The surface this antibody Fv covered was mostly helical, a patch of aliphatic side chains and tyrosines with charged residues around its rim. It belongs to a DUF6922 domain-containing protein from Capnocytophaga, and the sequence used may be just one domain. All structures and binding effects here were predicted, and none were measured.

Target: MKSAFLDKKFRDCIHPRVFWDCNFEELDIKKDKVFIIGRVLMRGTDKEIHFIEDNFSLKEIKEAVEKSTEVDDICVNYYRKLYLYESRRK

Starting design: VH: EVQLVESGGGLVQPGGSLRLSCAASGYLFRREEINWVRQAPGKGLEWVGRIMMVIGDPQYSGKFKGRFTISADTSKNTAYLQMNSLRAEDTAVYYCARQSIGLPYKGGVWGQGTLVTVSS VL: DIQMTQSPSSLSASVGDRVTITCRSSQSKTESNKKKYKEWYQQKPGKAPKLLIYKASNLQSGVPSRFSGSGSGTDFTLTISSLQPEDFATYYCFQRRVDFTTFGQGTKVEIK

The predicted pose of the binder on its target:
């Protein structure tokens, strides 16, 4: 249920153009998490990036960008620092 | 639409201090950075440093480390460049510029610049 | 410090000419093969710089298609396929990574 709901939100919020090179309908928000996060953070609109930030923990995002081949070093560095910044405030 | 306005430039004596402001109007996204870039008269562009508006964490060109401090006040949508121990070679127009991390097409927002003249 | 060297430092050209400006960075032994920002800026006297090219080859919105960028490794180029009167300006390359940021020294394009 949680996974199916998140997958529906993904399809409602993210435009297929972000994934021009693959079959968008076959992407799975759980199985393809690292790929989806990295691609959206580098190619998405502000709204699409907010979807990622609202629906994944900062730890999940940080770990995804560290593994992803989609992101540049500046993006990786940003989410590492954001994770540390938010951790210190809690 | 975001606009940037620098202020605080002027005439200052060698050894003096000056604080520049970069006020942003409009919305700044959390992944926004403000960069400081200067240009001495008749010379090229020189990157001074940057700051992430929400996280902070300023970074500097090694040339200015120790004399210049960059800060941000997110409640005022403003970044600052504090310049100390000013020298004649610091005479320049100082620009601030926005960059969005991972979205460089949102780049190209620059202020009009503010002139700093260091002269006795 | 990492340096960017542009060539030429200045050039004279006529309307309609093809112009190529090259930028080379001094290479660190640190090899992150991850992406880095390589950009081209145009600046006219008394004005702030204007972004033309981002990520080495992508044209910024509103920039005419006569501008193009290419590059690999430590070298990247800006090409103006047919120079127009409004293109007489100074051009700067720019490189950014996590660990350094720098501009080239500039290339002044003047009317012949």
């Amino acid at each position: 249920m949680k996974s199916a709901f998140l997958d529906k939100k993904f399809r409602d919020c993210i435009h297929p153009r972000v994934f021009w090179d693959c079959n968008f309908e076959e992407l799975d928000i759980k199985k393809d998490k690292v790929f989806i996060i990295g691609r959206v953070l580098m190619r998405g609109t502000d709204k699409e990036i907010h979807f990622i930030e609202d629906n994944f923990s900062l730890k999940e995002i940080k770990e995804a960008v560290e593994k992803s081949t989609e992101v540049d070093d500046i993006c990786v560095n940003y989410y590492r620092k954001l994770y540390l910044y938010e951790s210190r405030r809690k | 639409e975001v606009q940037l306005v620098e202020s605080g430039g002027g005439l200052v004596q060698p050894g003096g201090s000056l604080r520049l402001s970069c006020a942003a109007s409009g919305y700044l996204f959390r992944r926004e950075e403000i960069n400081w870039v200067r240009q001495a008269p008749g010379k090229g562009l020189e990157w001074v440093g940057r700051i992430m508006m929400v996280i902070g964490d300023p970074q500097y060109s090694g040339k200015f480390k120790g004399r210049f401090t960059i800060s941000a006040d997110t409640s005022k949508n403003t970044a600052y460049l504090q310049m100390n121990s000013l020298r004649a070679e610091d005479t320049a127009v100082y620009y601030c510029a926005r960059q969005s991390i991972g979205l460089p097409y949102k780049g190209g927002v620059w202020g009009q610049g503010t002139l700093v003249t260091v002269s006795s | 410090d990492i340096q960017m060297t542009q060539s030429p430092s200045s050039l004279s050209a006529s309307v309609g000419d093809r112009v190529t400006i090259t930028c080379r960075s001094s290479q660190s032994k640190t090899e992150s093969n991850k992406k880095k920002y390589k950009e081209w800026y145009q600046q006219k006297p008394g004005k702030a710089p204007k972004l033309l090219i981002y990520k080495a080859s992508n044209l910024q919105s509103g920039v005419p298609s006569r501008f193009s960028g290419s590059g690999s490794g430590t070298d990247f180029t800006l090409t103006i396929s047919s120079l127009q009167p409004e293109d007489f300006a100074t051009y700067y390359c720019f490189q950014r990574r996590v660990d350094f940021t720098t501009f080239g020294q500039g290339t002044k394009v003047e009317i012949k």

Heavy and light chain residues are marked HC and LC and numbered sequentially along each chain; unmarked residues are the target's. Each mutant was made from, and compared with, the parent, meaning the best design so far.

LC V98H was expected to give a weaker binder. The valine in CDR-L3 had rested against D73, I74 and N77. Histidine hydrogen-bonded to D73 and kept N77 but let go of I74, and the polar gain apparently did not repay the lost hydrophobic contact.

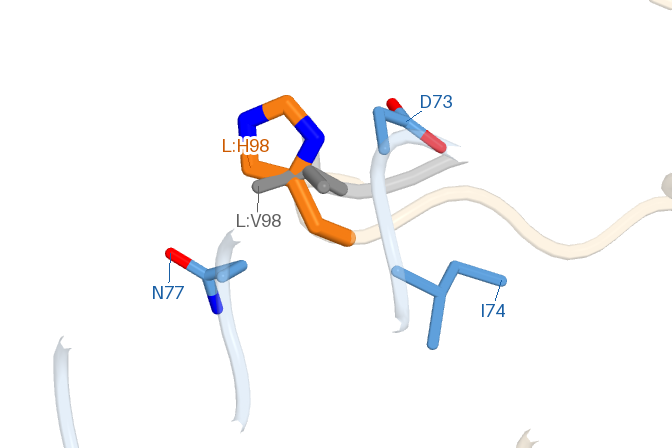
LC V98H beside D73, I74 and N77, with the old side chain gray, the new one orange and target residues blue. These views use one predicted model apiece and draw its polar contacts as dashes; some don't hold up in repeat predictions, and the text doesn't count them.

With HC D57G, HC G102S, HC L103V and LC K35M together, a far weaker binder was expected. This mutant could not be placed reliably on the target. HC 102 and 103 had only grazed it, so the likelier losses were the salt bridge from HC D57 to K81 and the hydrogen bond from LC K35 to the backbone of T69.

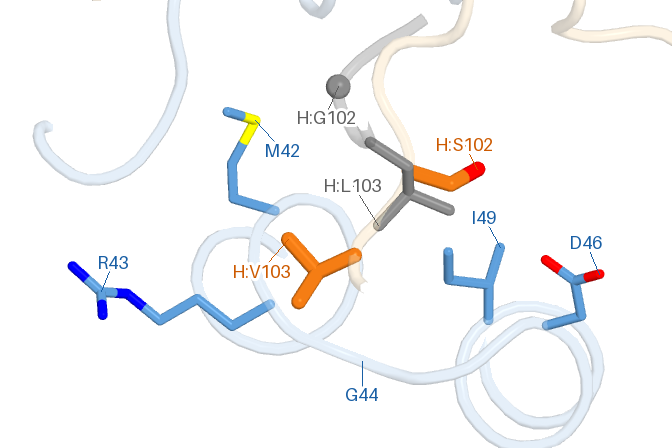
HC L103V and HC G102S, laid onto the parent's pose, near M42, R43, G44, D46 and I49.

HC L103F left the expected binding about the same. Leucine in CDR-H3 had brushed M42, G44 and I49, whereas the ring leaned on R43. Elsewhere, LC Y37 lost its hydrogen bond to D72, so the changes may have offset each other.

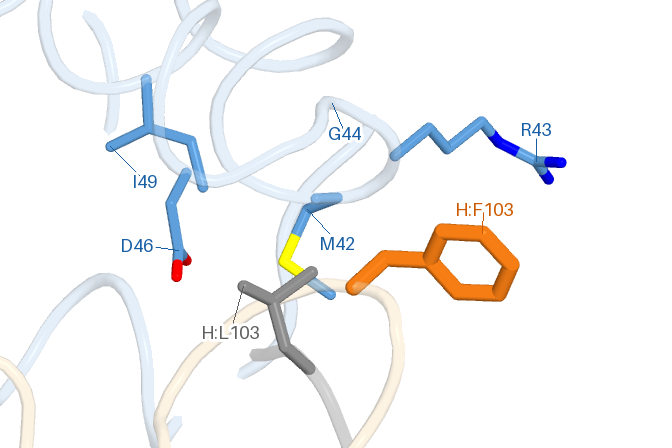
HC L103F with M42, R43, G44, D46 and I49.

The pair HC D57K and LC K34R was expected to be a far weaker binder, and its position on the target was uncertain. LC K34 had made no lasting contact, while HC D57 had paired with K81. Putting a lysine opposite another lysine is the probable cause, though that mutation was not tried alone.

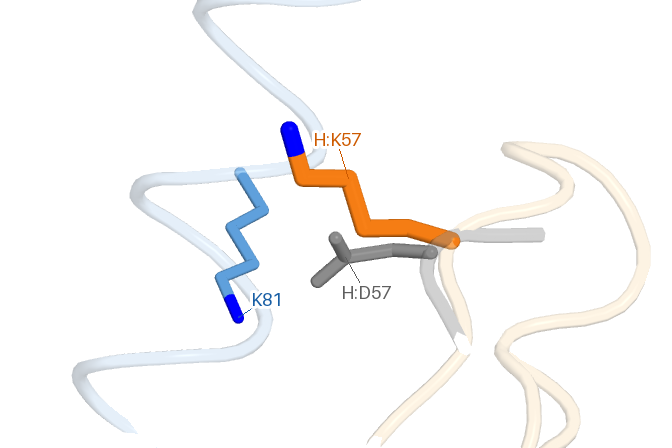
HC D57K and the target's K81.

Combining HC F29W, HC I55L, LC Y37N and LC V98R made little difference to predicted binding. HC L55 kept the hydrophobic contacts with Y78, L82 and Y85 and added K81, while HC W29 held I49 and H50 but not D46. Both new LC residues gave up I74, although asparagine preserved the bond to D72 and arginine bonded to D73 and N77. HC D57 gained a bond to N77, HC R30 lost one to Y78, and LC D99 came near the like-charged D73. Gains and losses seem to have balanced.

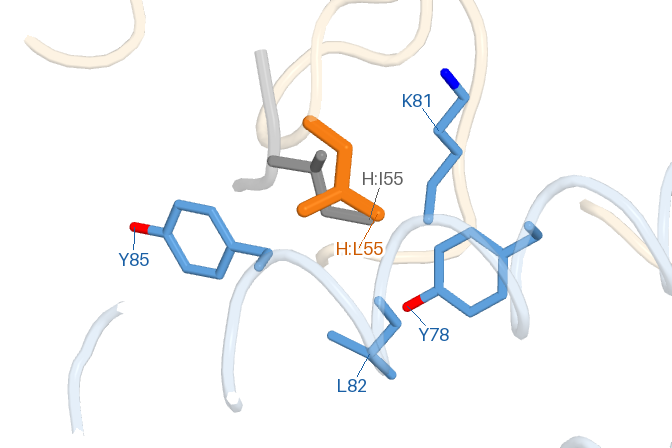
HC I55L among Y78, K81, L82 and Y85.

A mutant carrying HC I101M, HC L103H, HC K106N and LC R96L was expected to be a much weaker binder. In the parent, HC I101 and LC R96 both touched I74, the former also met Y78, and HC K106 formed a salt bridge with D46. Disturbing these together may have been too much, but no dependable structure emerged to show it.

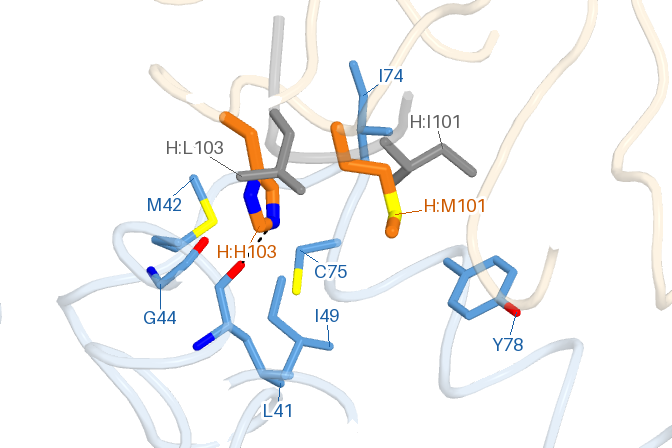
HC L103H and HC I101M with L41, M42, G44, I49, I74, C75 and Y78.

For HC R31D, HC I55D, HC D57K and LC K35N, the expectation was a far weaker binder, with no trustworthy binding geometry. HC R31 had lain along I49, Y78 and Y79 and bonded to the L41 backbone, and HC I55 had covered Y78, L82 and Y85. Short, charged aspartates are plausibly poor fits for such nonpolar surfaces. The K81 salt bridge and the lysine that reached T69 were removed too.

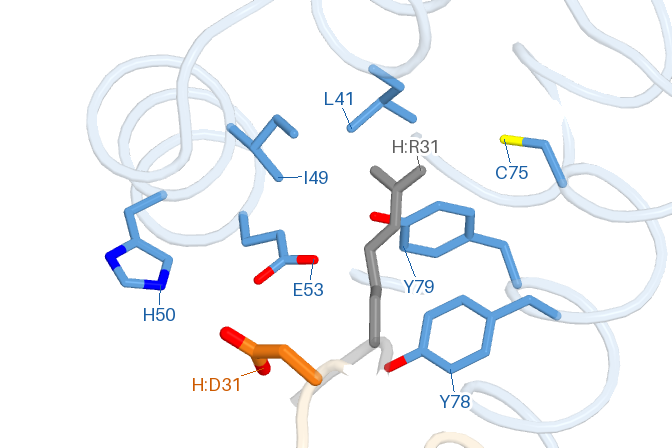
HC R31D, laid onto the parent's pose, with L41, I49, H50, E53, C75, Y78 and Y79.

HC V54Y was expected to be a stronger binder and became the parent. Valine in CDR-H2 had scarcely reached Y85. Tyrosine lay against L82 and Y85 and hydrogen-bonded to E86 and R89, and HC M52 picked up K81. A ring with a polar tip seems well suited to this spot, where hydrophobic surface meets charged rim.

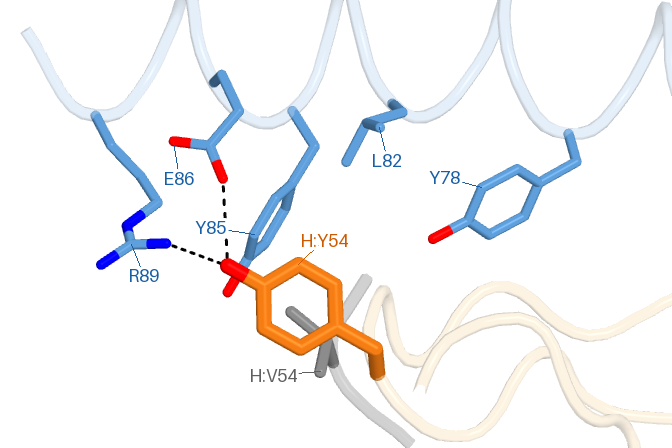
HC V54Y with Y78, L82, Y85, E86 and R89.

The set HC F29Y, HC R31G, HC E33F and HC Y54L gave what was expected to be a weaker binder. Leucine at HC 54 lost the bonds to E86 and R89 and only skimmed the helix. Glycine at HC 31 gave up nearly all the arginine's contacts, and HC Y29 lost I49. These losses apparently outweighed HC F33 settling on I74 and Y78 and new bonds from LC K36 to the T69 and V71 backbone.

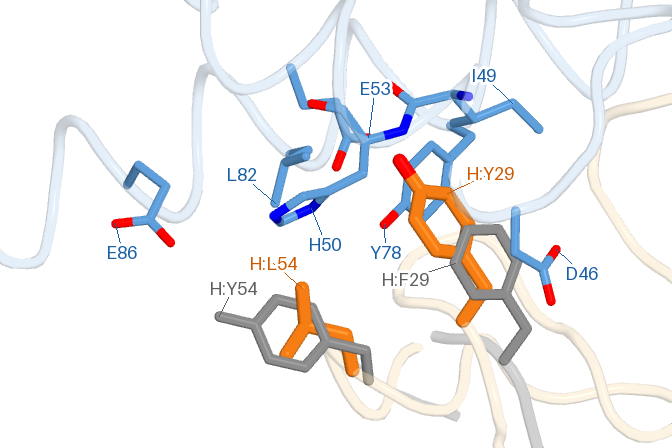
HC F29Y and HC Y54L with D46, I49, H50, E53, Y78, L82 and E86.

HC F29L, HC R50L, HC M52Q and LC K34H together were expected to bind about as well as the parent. HC L29 dropped I49, HC Q52 kept Y78 but not N77 or K81, and LC H34 largely withdrew from V71 and D72. HC 50 had no steady partner before or after. The contacts do not explain why this thinning cost so little.

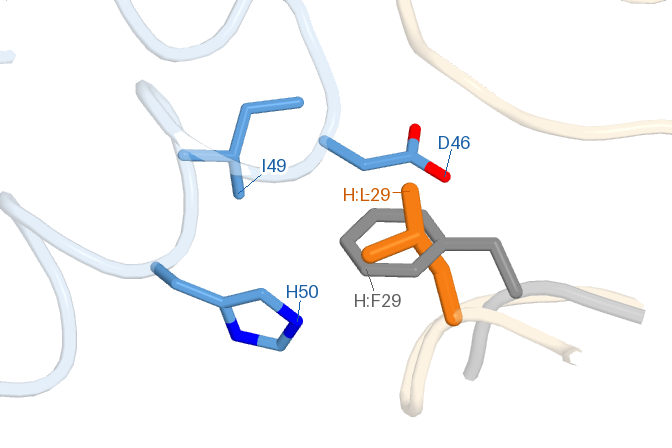
HC F29L beside D46, I49 and H50.

A stronger binder was expected from HC E33M with HC L103G, and both were carried forward. Methionine settled against I74, which glutamate had hardly touched, giving that hydrophobic residue a nonpolar neighbor. With glycine, the backbone hydrogen bond at HC 103 moved from M42 to L41, perhaps because the loop could bend more freely. HC P104 reached T45 and LC Y37 gained D73, while HC R31 lost L41 and Y79. Neither mutation can be credited alone.

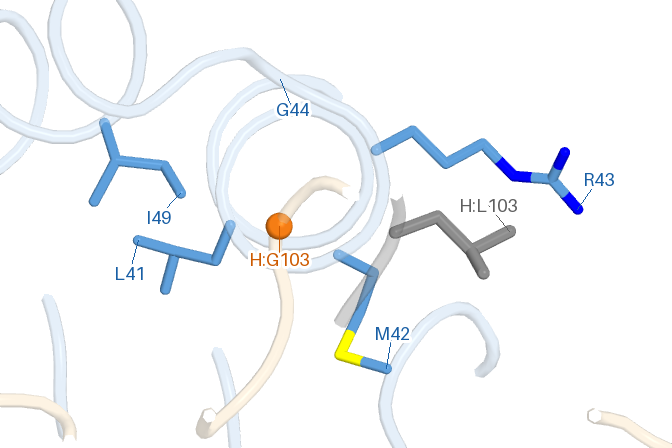
HC L103G with L41, M42, R43, G44 and I49.

After HC G103N and HC K106S, expected binding was essentially unchanged. The backbone bond from HC 103 to L41 and the salt bridge from HC 106 to D46 both vanished, and HC I101 left I74. HC R31 regained its own bond to L41, which may have compensated. The D46 salt bridge therefore looked dispensable in this parent.

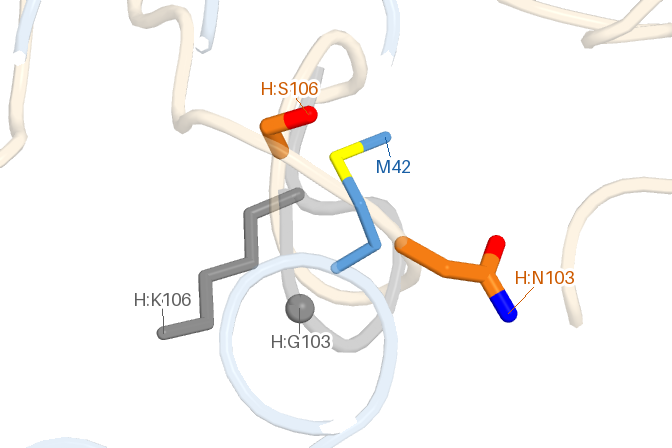
HC G103N and HC K106S near M42, with the parent laid onto the mutant's pose.

The mutant with HC L28N, HC R31H, HC M52F and HC G102V was expected to be a stronger binder, and took over as parent. Valine nestled against L41, I49 and Y79, where glycine had offered almost nothing. Histidine left I49 and Y78 to hydrogen-bond with E53, which HC R30 now also touched. Phenylalanine kept N77 and Y78 and traded K81 for I74, while HC 28 stayed clear of the target. Better hydrophobic coverage may have contributed, even though HC Y54 lost Y85 and R89 and HC I101 lost I74.

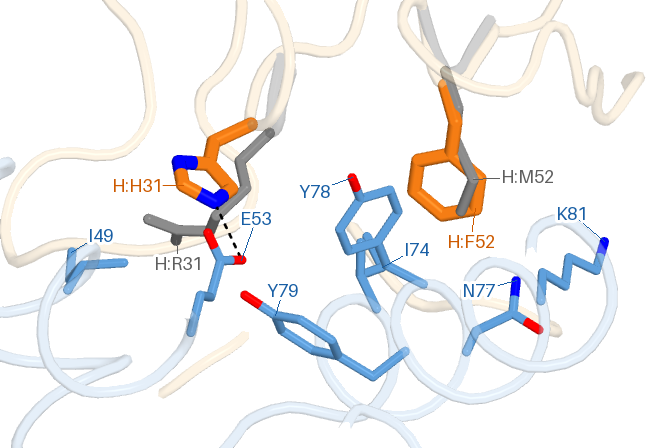
HC R31H and HC M52F with I49, E53, I74, N77, Y78, Y79 and K81.

HC Y27E was expected to be neither a stronger nor a weaker binder. Neither side chain engaged the target steadily, which probably explains why this CDR-H1 position tolerated a new charge.

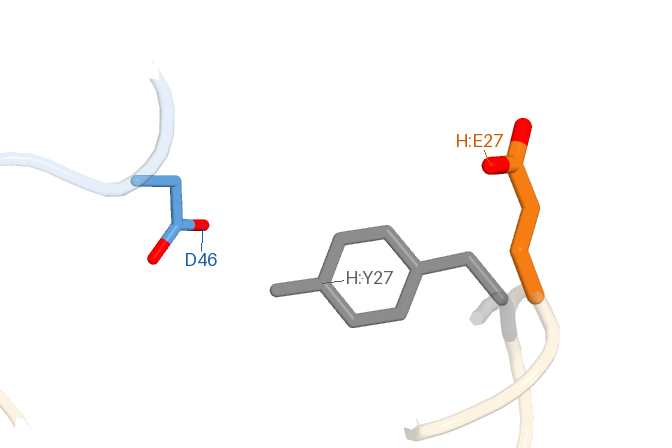
HC Y27E and the target's D46.

HC Y54E, HC I55M, HC V102W and HC P104Y added up to what was expected to be a far weaker binder. Glutamate at HC 54 gave up L82 and put a negative charge beside E86, tyrosine's former partner. HC Y104 lost R43, and HC R30 lost its hold on E53 and Y78. HC M55 and HC W102 kept their predecessors' contacts, with tryptophan adding a bond to Y79, so the charge clash and lost anchors are the likelier causes.

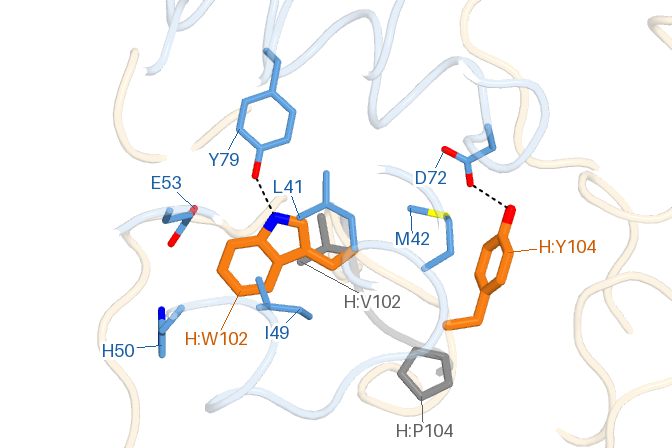
HC V102W and HC P104Y with L41, M42, I49, H50, E53, D72 and Y79.

With HC Y54W, HC D57K, LC Y37L and LC R97K, a much weaker binder was expected. The Fv shifted on the target: HC W54 left L82 and E86 for R17, and both LC residues left the D72 and D73 area for D21. The salt bridges from HC D57 to K81 and LC R97 to D73 were gone. With the whole pose changed, the result says little about any one side chain.

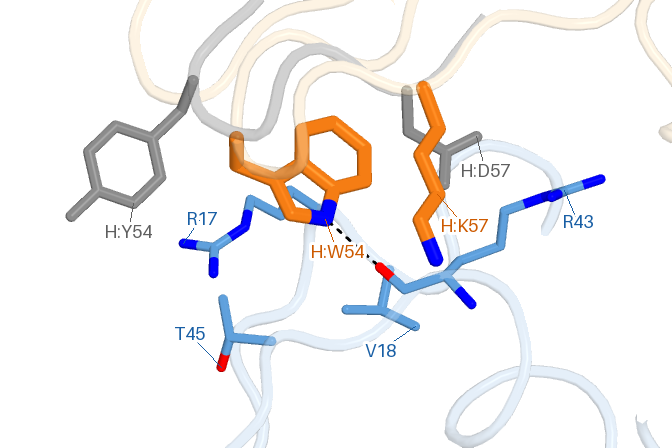
HC Y54W and HC D57K with R17, V18, R43 and T45, the parent laid onto the mutant's pose.

The best design overall carried HC L28N, HC R31H, HC E33M, HC M52F, HC V54Y, HC G102V and HC L103G, with the LC unchanged. It was expected to be a far stronger binder than the starting design, and its interface was modelled with confidence.

Final design: VH: EVQLVESGGGLVQPGGSLRLSCAASGYNFRHEMINWVRQAPGKGLEWVGRIFMYIGDPQYSGKFKGRFTISADTSKNTAYLQMNSLRAEDTAVYYCARQSIVGPYKGGVWGQGTLVTVSS VL: DIQMTQSPSSLSASVGDRVTITCRSSQSKTESNKKKYKEWYQQKPGKAPKLLIYKASNLQSGVPSRFSGSGSGTDFTLTISSLQPEDFATYYCFQRRVDFTTFGQGTKVEIK

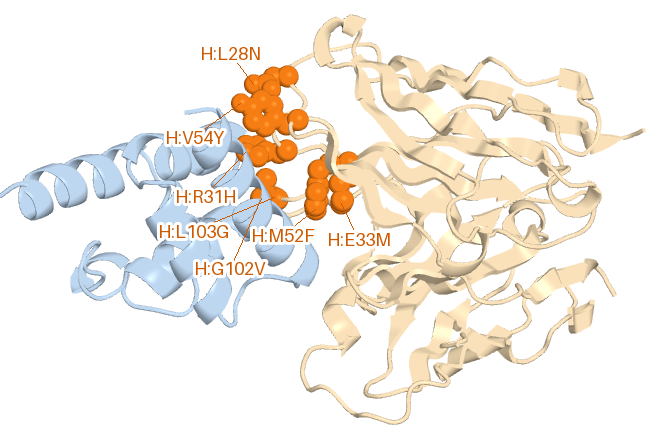
The whole final complex, with the target pale blue, the binder pale orange and side chains that differ from the start as orange spheres.

On this target, the predictions favor nonpolar cover for the helix bearing I74, Y78 and L82, supplied by HC M33, HC F52, HC I55 and HC I101, with LC R96 and LC V98 also against I74. They favor a hydrophobic side chain at HC 102 against L41, I49 and Y79, next to a glycine at HC 103 whose backbone can reach L41, though these arrived alongside other mutations. Tyrosine at HC 54, lying on L82 and bonding to E86, was the one gain isolated by a single mutation.

Around the rim, they favor complementary polar partners: HC D57 for K81, HC R30 and HC H31 for E53, and LC Y37 and LC R97 for the acidic D72 and D73. HC 27, 29 and 106 appeared more forgiving. The predictions argue against placing like charges opposite K81 or E86, putting aspartate on the hydrophobic patch, or trading the I74 contact at LC 98 for a histidine's hydrogen bond. Every mutant that gave up HC D57 was expected to be a far weaker binder, although each carried other mutations too.